Client: The target is Ycf34 from Prochlorococcus: MCICINCKWVDRCKTYHDVEKNHKVEHLTSYPDVNAKNPLIHVSLVEEKNGNVSIEWDVRSCSSFYEEIGRWSKIKPGIQVPA

The starting nanobody is: EVQLVESGGGLVQPGRSLTLSCAASGFISDDDVNGWYRQAPGKQRELVAAIFEILRAYADSVKGRFTISRDNAKNSIYLQMNSLRPEDTALYYCALYKDDPNKPDYTIPDYWGQGTQVTVSS

This is the structural model for those sequences.
Amino acid sequence: MCICINCKWVDRCKTYHDVEKNHKVEHLTSYPDVNAKNPLIHVSLVEEKNGNVSIEWDVRSCSSFYEEIGRWSKIKPGIQVPA
Amino acid sequence: EVQLVESGGGLVQPGRSLTLSCAASGFISDDDVNGWYRQAPGKQRELVAAIFEILRAYADSVKGRFTISRDNAKNSIYLQMNSLRPEDTALYYCALYKDDPNKPDYTIPDYWGQGTQVTVSS
Repeated sequence: MCICINCKWVDRCKTYHDVEKNHKVEHLTSYPDVNAKNPLIHVSLVEEKNGNVSIEWDVRSCSSFYEEIGRWSKIKPGIQVPA
Repeated sequence: EVQLVESGGGLVQPGRSLTLSCAASGFISDDDVNGWYRQAPGKQRELVAAIFEILRAYADSVKGRFTISRDNAKNSIYLQMNSLRPEDTALYYCALYKDDPNKPDYTIPDYWGQGTQVTVSS
């Protein structure tokens, strides 16, 4: 589970911005200005229901993490949190 | 079309280091995803490291020991492997997912190298 959706910086973070780009989802901002320190990102291969194999990127910890539970949902109310 | 050629493999003792290189013969960009995969005999191929833009990510089995990097000027991708263990013994492949606006996800790599053998043994 990516911790970034509960981070104060999620709509300013350059690391999360690249995660959005990789997953081809809409950016929370066009101008991220926060450099995350020491993000620990896990990768694994995940088999999808259609038989395709995809790469899962999961930010597990980050020295810049500032917990704000539900931050992503406050920015995008009523929208499902991206996987 | 892209061709990928790995180099830098060899036989090393546990605790030593190796640097794998992957030279690409076609254009690669920061929008592409590059990965290092490995396959030990009798095992499934596993993704050990991937690079995309500023993102650098690793499997749990190698985190803290391996570092992926990209040099766009040399059209090359690297895997620095430190503190090698016998369980790191495998054929290591460089792989490339080309960014394509008509593809919804990164799934199967579009290009693979032939692999370079890493053997860690006393």

Consultant: Every structure and binding effect here is a computed estimate, with no experiment behind it.

Client: Numbering sequentially along each chain, what does A57L+Y97R+P104H do to the binder?

Consultant: Binder A57 rests against target I41, V43 and W57, Y97 meets target I55, and P104 grazes target K24. Predicted binding is far weaker, and no reliable pose emerges. Leucine may crowd the space around position 57, but the three mutations cannot be judged separately.

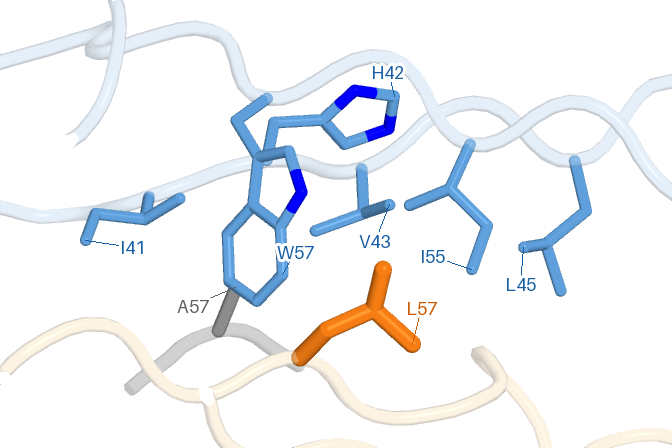
A57L beside target I41, V43 and W57, with the old side chain gray, the new one orange and target residues blue. Dashes in these pictures mark polar contacts in a single prediction; some don't hold up in repeat predictions, and the text doesn't count them.

Client: What about F52I+D99G+T107I?

Consultant: F52 lies against target K21, N22 and W57, D99 forms a salt bridge with target K24, and T107 touches target N52. This step weakens predicted binding greatly, leaving the pose uncertain. Losing the aromatic ring or the charge pair could contribute. The starting design remains the template, meaning the best so far.

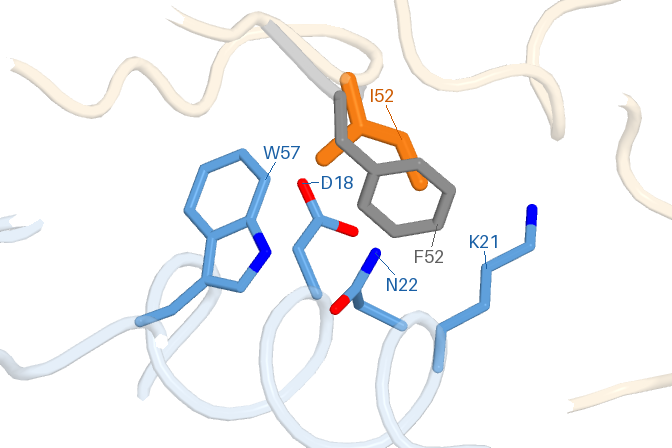
F52I laid onto the template's pose, near target D18, K21, N22 and W57.

Client: And F52W alone?

Consultant: It enlarges the ring that meets target K21, N22 and W57. Predicted binding is much weaker. There is no dependable pose to inspect, but tryptophan may be too bulky to fit between the target's helix and strand.

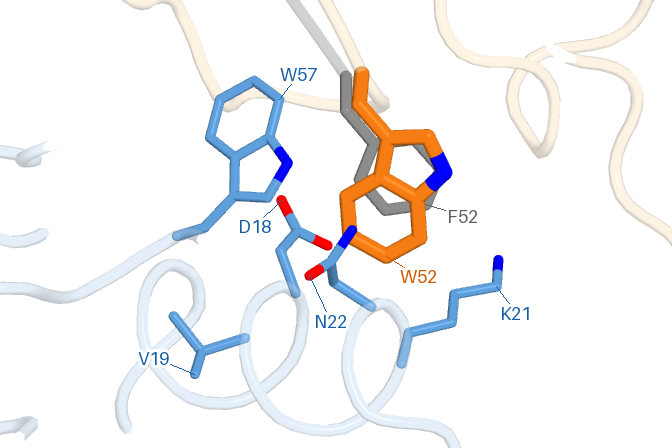
F52W with target D18, V19, K21, N22 and W57.

Client: How does L55I+A59F+I108L fare?

Consultant: Binder L55 nestles among target T15, D18, V19, I41 and W57. A59 only brushes target H42 and V43, as I108 does target V53. The variant is predicted to bind far more weakly and cannot be placed with confidence. Isoleucine's branching near the backbone or phenylalanine's bulk might be responsible.

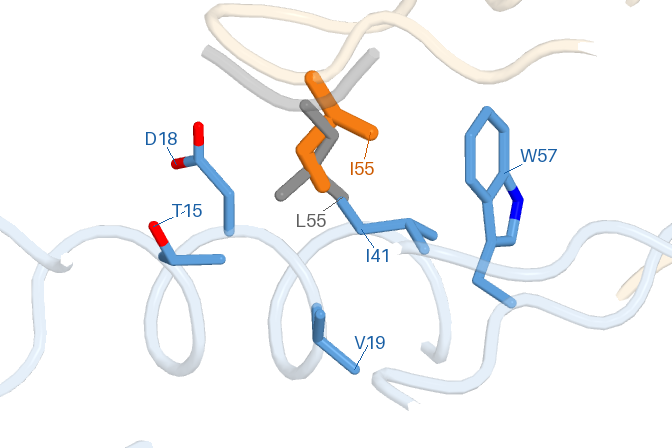
L55I among target T15, D18, V19, I41 and W57.

Client: What happens with E53K?

Consultant: E53 touches two target helix residues, forming a salt bridge with K21 while sitting near the like-charged D18. Reversing its charge makes predicted binding much weaker. No trustworthy pose results, though repulsion from target K21 is a plausible cause.

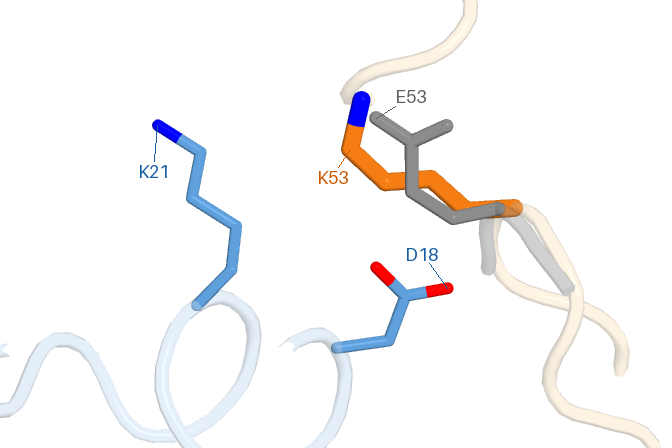
E53K beside target D18 and K21.

Client: And R56T?

Consultant: R56 makes only glancing contact with target I41. Predicted binding becomes far weaker, with no settled pose. The contacts do not explain this.

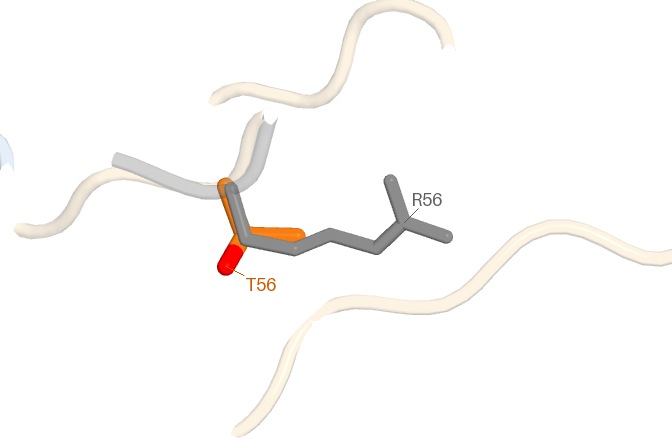
R56T, with no target residue near enough to draw.

Client: What does I54R do?

Consultant: I54 leans on target K14, T15 and D18, with a backbone hydrogen bond to D18. Predicted binding is stronger, and this variant becomes the template. Arginine gives up the T15 contact, keeps the others and adds a salt bridge to target D18. Pairing with that acidic helix residue probably explains the gain.

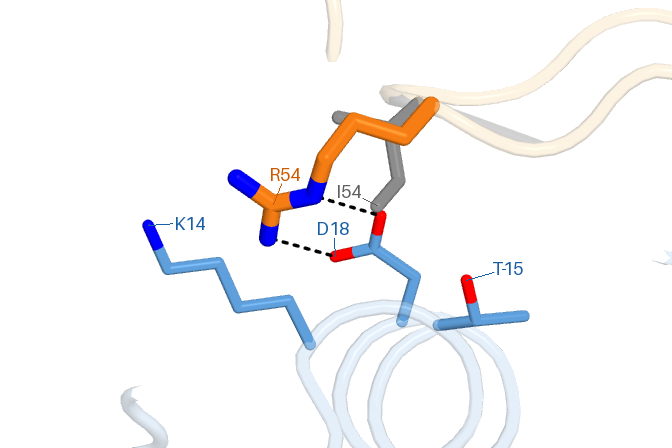
I54R alongside target K14, T15 and D18.

Client: How about Y106N?

Consultant: Y106, in CDR3, rests against target N22. Predicted binding is about the same, so the template keeps tyrosine. Asparagine contacts target I55, pairs with its backbone and hydrogen bonds to target W57. Elsewhere, binder Y37 meets target L45, E53 rests against target K21, and D105 forms a salt bridge with target K24. These additions may merely offset the lost ring.

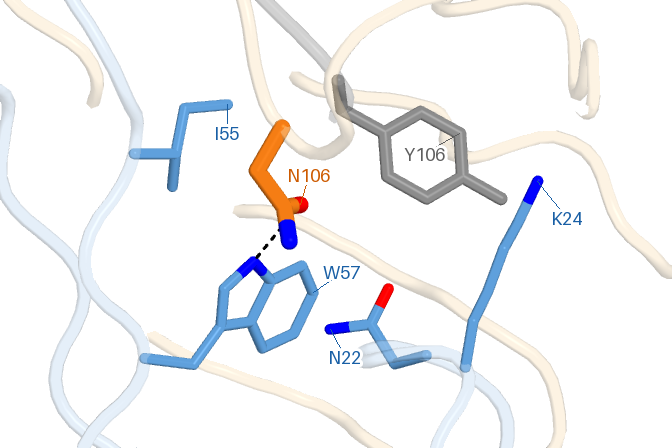
Y106N near target N22, K24, I55 and W57.

Client: What comes of F52T+L55Y+A57I?

Consultant: All three original CDR2 residues touch target W57, with F52 and L55 also reaching the helix and A57 meeting target I41 and V43. Much weaker binding is predicted, without a reliable pose. Shrinking one side chain while enlarging two probably spoils their joint fit.

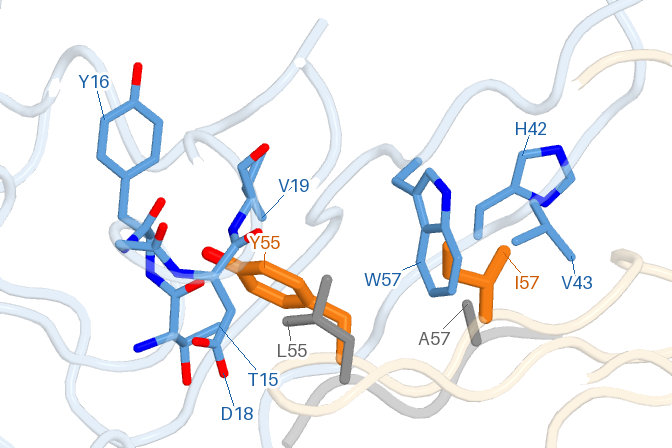
L55Y+A57I laid onto the template's pose, near target T15, D18, V19, V43 and W57.

Client: And E53L+D105S+Y106N?

Consultant: E53 bridges to target K21 but lies against D18, D105 sits near the similarly charged target E48, and Y106 touches target N22. Together the mutations strengthen predicted binding, and all three enter the template.

L53 keeps contact with target D18, while S105 hydrogen bonds to the backbone of target N22 and touches K24. N106 hydrogen bonds to target N22 and W57 and lies against target I55, pairing backbones with it. Less repulsion and added hydrogen bonding may both help, although Y106N alone makes no clear difference.

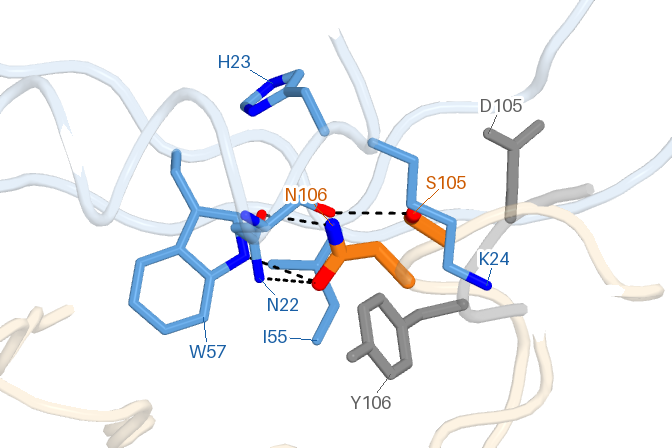
D105S+Y106N with target N22, H23, K24, I55 and W57.

Client: What about Y97D?

Consultant: Y97 sits against I55 on a target strand. Predicted binding comes out stronger, so the template takes this mutation too. Aspartate makes no lasting contact with the target, which leaves the gain unexplained by contacts.

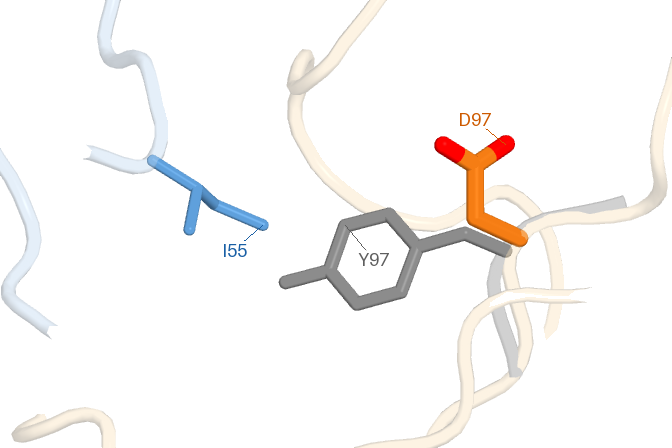
Y97D near target I55.

Client: How does L55T fare?

Consultant: In this template, L55 touches target D18, V19, I41 and W57. With threonine, predicted binding is far weaker. Only the D18 and I41 contacts remain. Binder F52 also trades target W57 for D18, and R54 loses target K14. A smaller, polar side chain probably underfills this largely hydrophobic site and unsettles its neighbors.

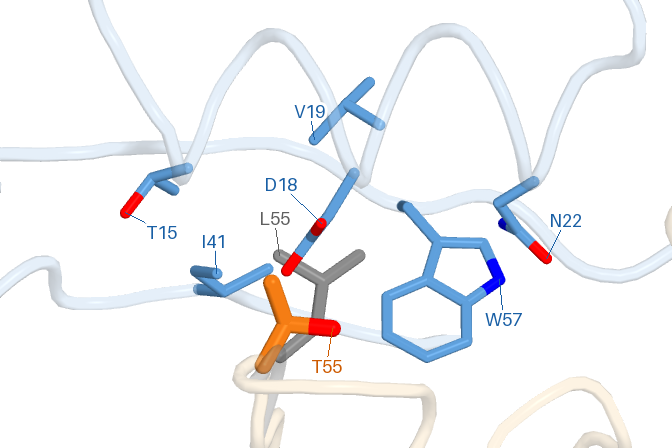
L55T among target D18, V19, I41 and W57.

Client: What if L53E restores the glutamate?

Consultant: L53 touches only target D18. Predicted binding is essentially unchanged, and leucine stays. Glutamate regains the salt bridge to target K21 but again puts a negative charge near D18, so the effects may cancel. This suggests that the gain from E53L+D105S+Y106N owes more to its CDR3 mutations.

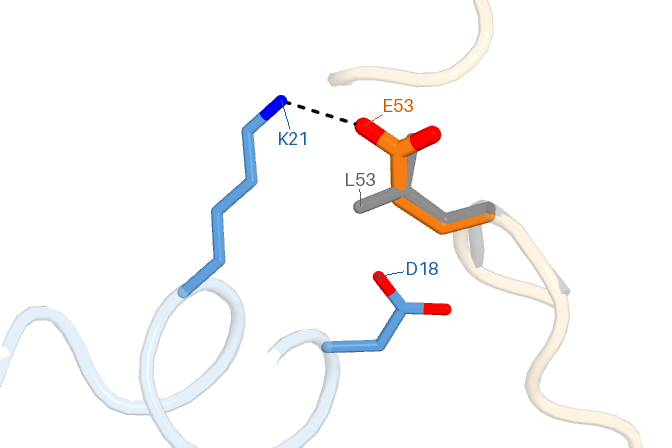
L53E beside target D18 and K21.

Client: And L55F+Y58F+S105T?

Consultant: L55 occupies the site just described, and S105 now touches target H23 and K24. Y58 pairs its backbone with target I41 and V43 and has a backbone hydrogen bond to H42. This step leaves predicted binding much weaker.

F55 keeps leucine's contacts and adds target N22, but F58 loses the bond to target H42 and T105 loses target H23. Binder V33 meets target W57 while F52 leaves it. The larger residue at 55 may displace F52, though the other mutations could also matter.

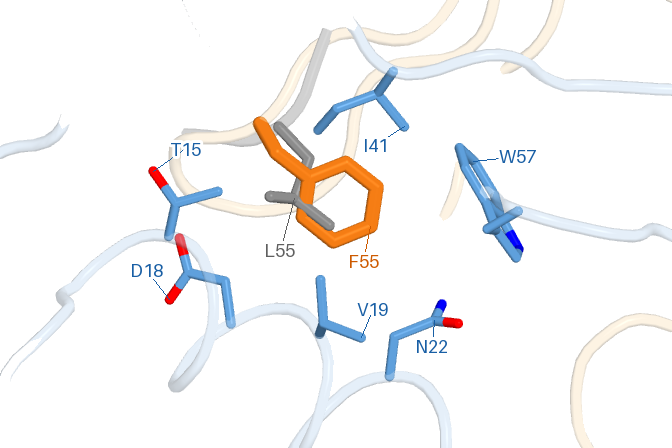
L55F among target D18, V19, N22, I41 and W57.

Client: What does T107V change?

Consultant: T107 now only skims target V53 and I55. Predicted binding holds about level, and the template stays as it is. Valine is similar in size and makes the same faint contacts, so the hydroxyl appears to matter little.

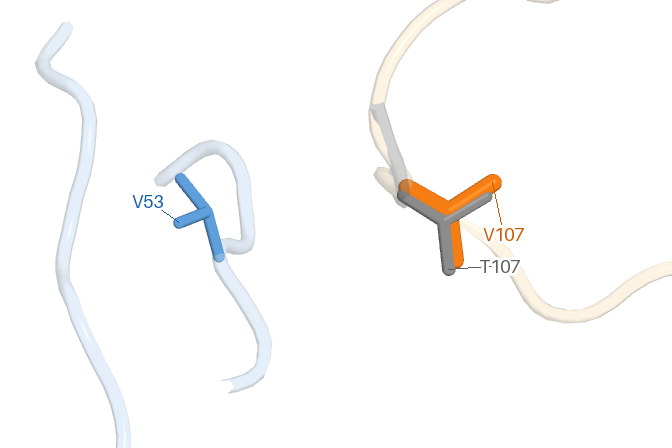
T107V near target V53.

Client: How about R54L+L55D+P109I?

Consultant: R54 touches target K14 and bridges to D18, L55 fills the site by target V19, I41 and W57, and P109 has no persistent target contact. Predicted binding is far weaker, and the pose is unresolved. Removing the salt bridge and putting a charge among hydrophobic residues are both likely costs, though neither is isolated here.

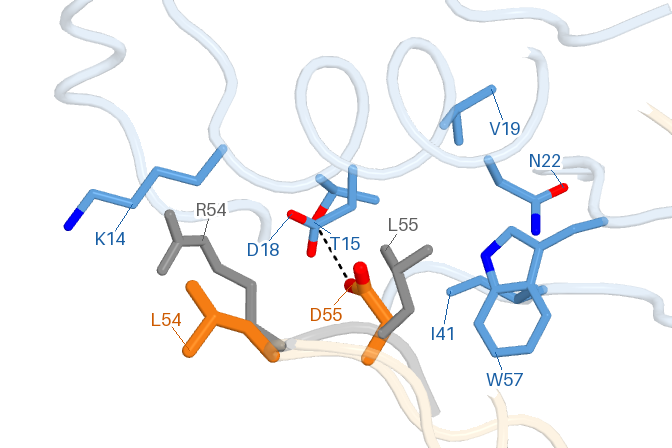
R54L+L55D with target K14, D18, V19, I41 and W57.

Client: Which design ranks best overall?

Consultant: The one carrying E53L+I54R+Y97D+D105S+Y106N. Its predicted binding is far stronger than the starting design's, and its interface is modeled with confidence.

Its sequence is: EVQLVESGGGLVQPGRSLTLSCAASGFISDDDVNGWYRQAPGKQRELVAAIFLRLRAYADSVKGRFTISRDNAKNSIYLQMNSLRPEDTALYYCALDKDDPNKPSNTIPDYWGQGTQVTVSS

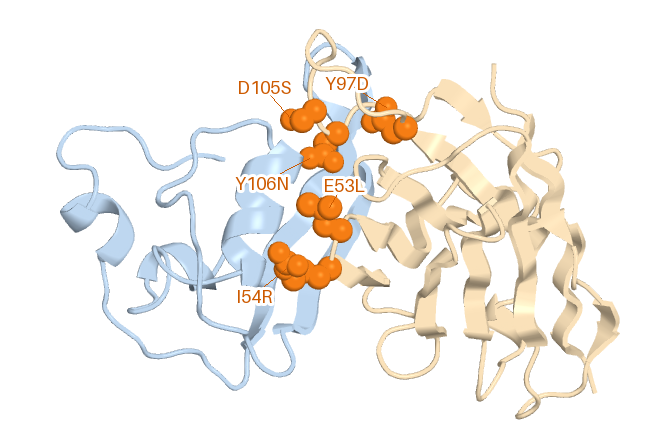
The whole final complex, with the target pale blue, the binder pale orange and side chains that differ from the start as orange spheres.

Client: What does this target want from a binder?

Consultant: The predictions favor a closely fitted hydrophobic CDR2 around target W57, with phenylalanine at binder position 52, leucine at 55 and alanine at 57, although A57 is only varied alongside other mutations. The backbone of binder Y58 pairs with the target strand at I41 and V43. Framework Y37 and L47 add hydrophobic contact, while binder D31 and D60 form salt bridges to target K21 and R60, respectively. Those four binder positions are never varied.

Along the target helix, the predictions favor arginine at binder 54 to pair with target D18, and accept leucine or glutamate at 53. In CDR3 they prefer aspartate to tyrosine at 97, and appear to favor small hydrogen-bonding residues together at 105 and 106. Position 107 takes threonine or valine.

They argue against tryptophan at 52, lysine at 53, and threonine at 55 or 56. Above all, they favor keeping binder L55, since every variant that replaces it, alone or in combination, has much weaker predicted binding.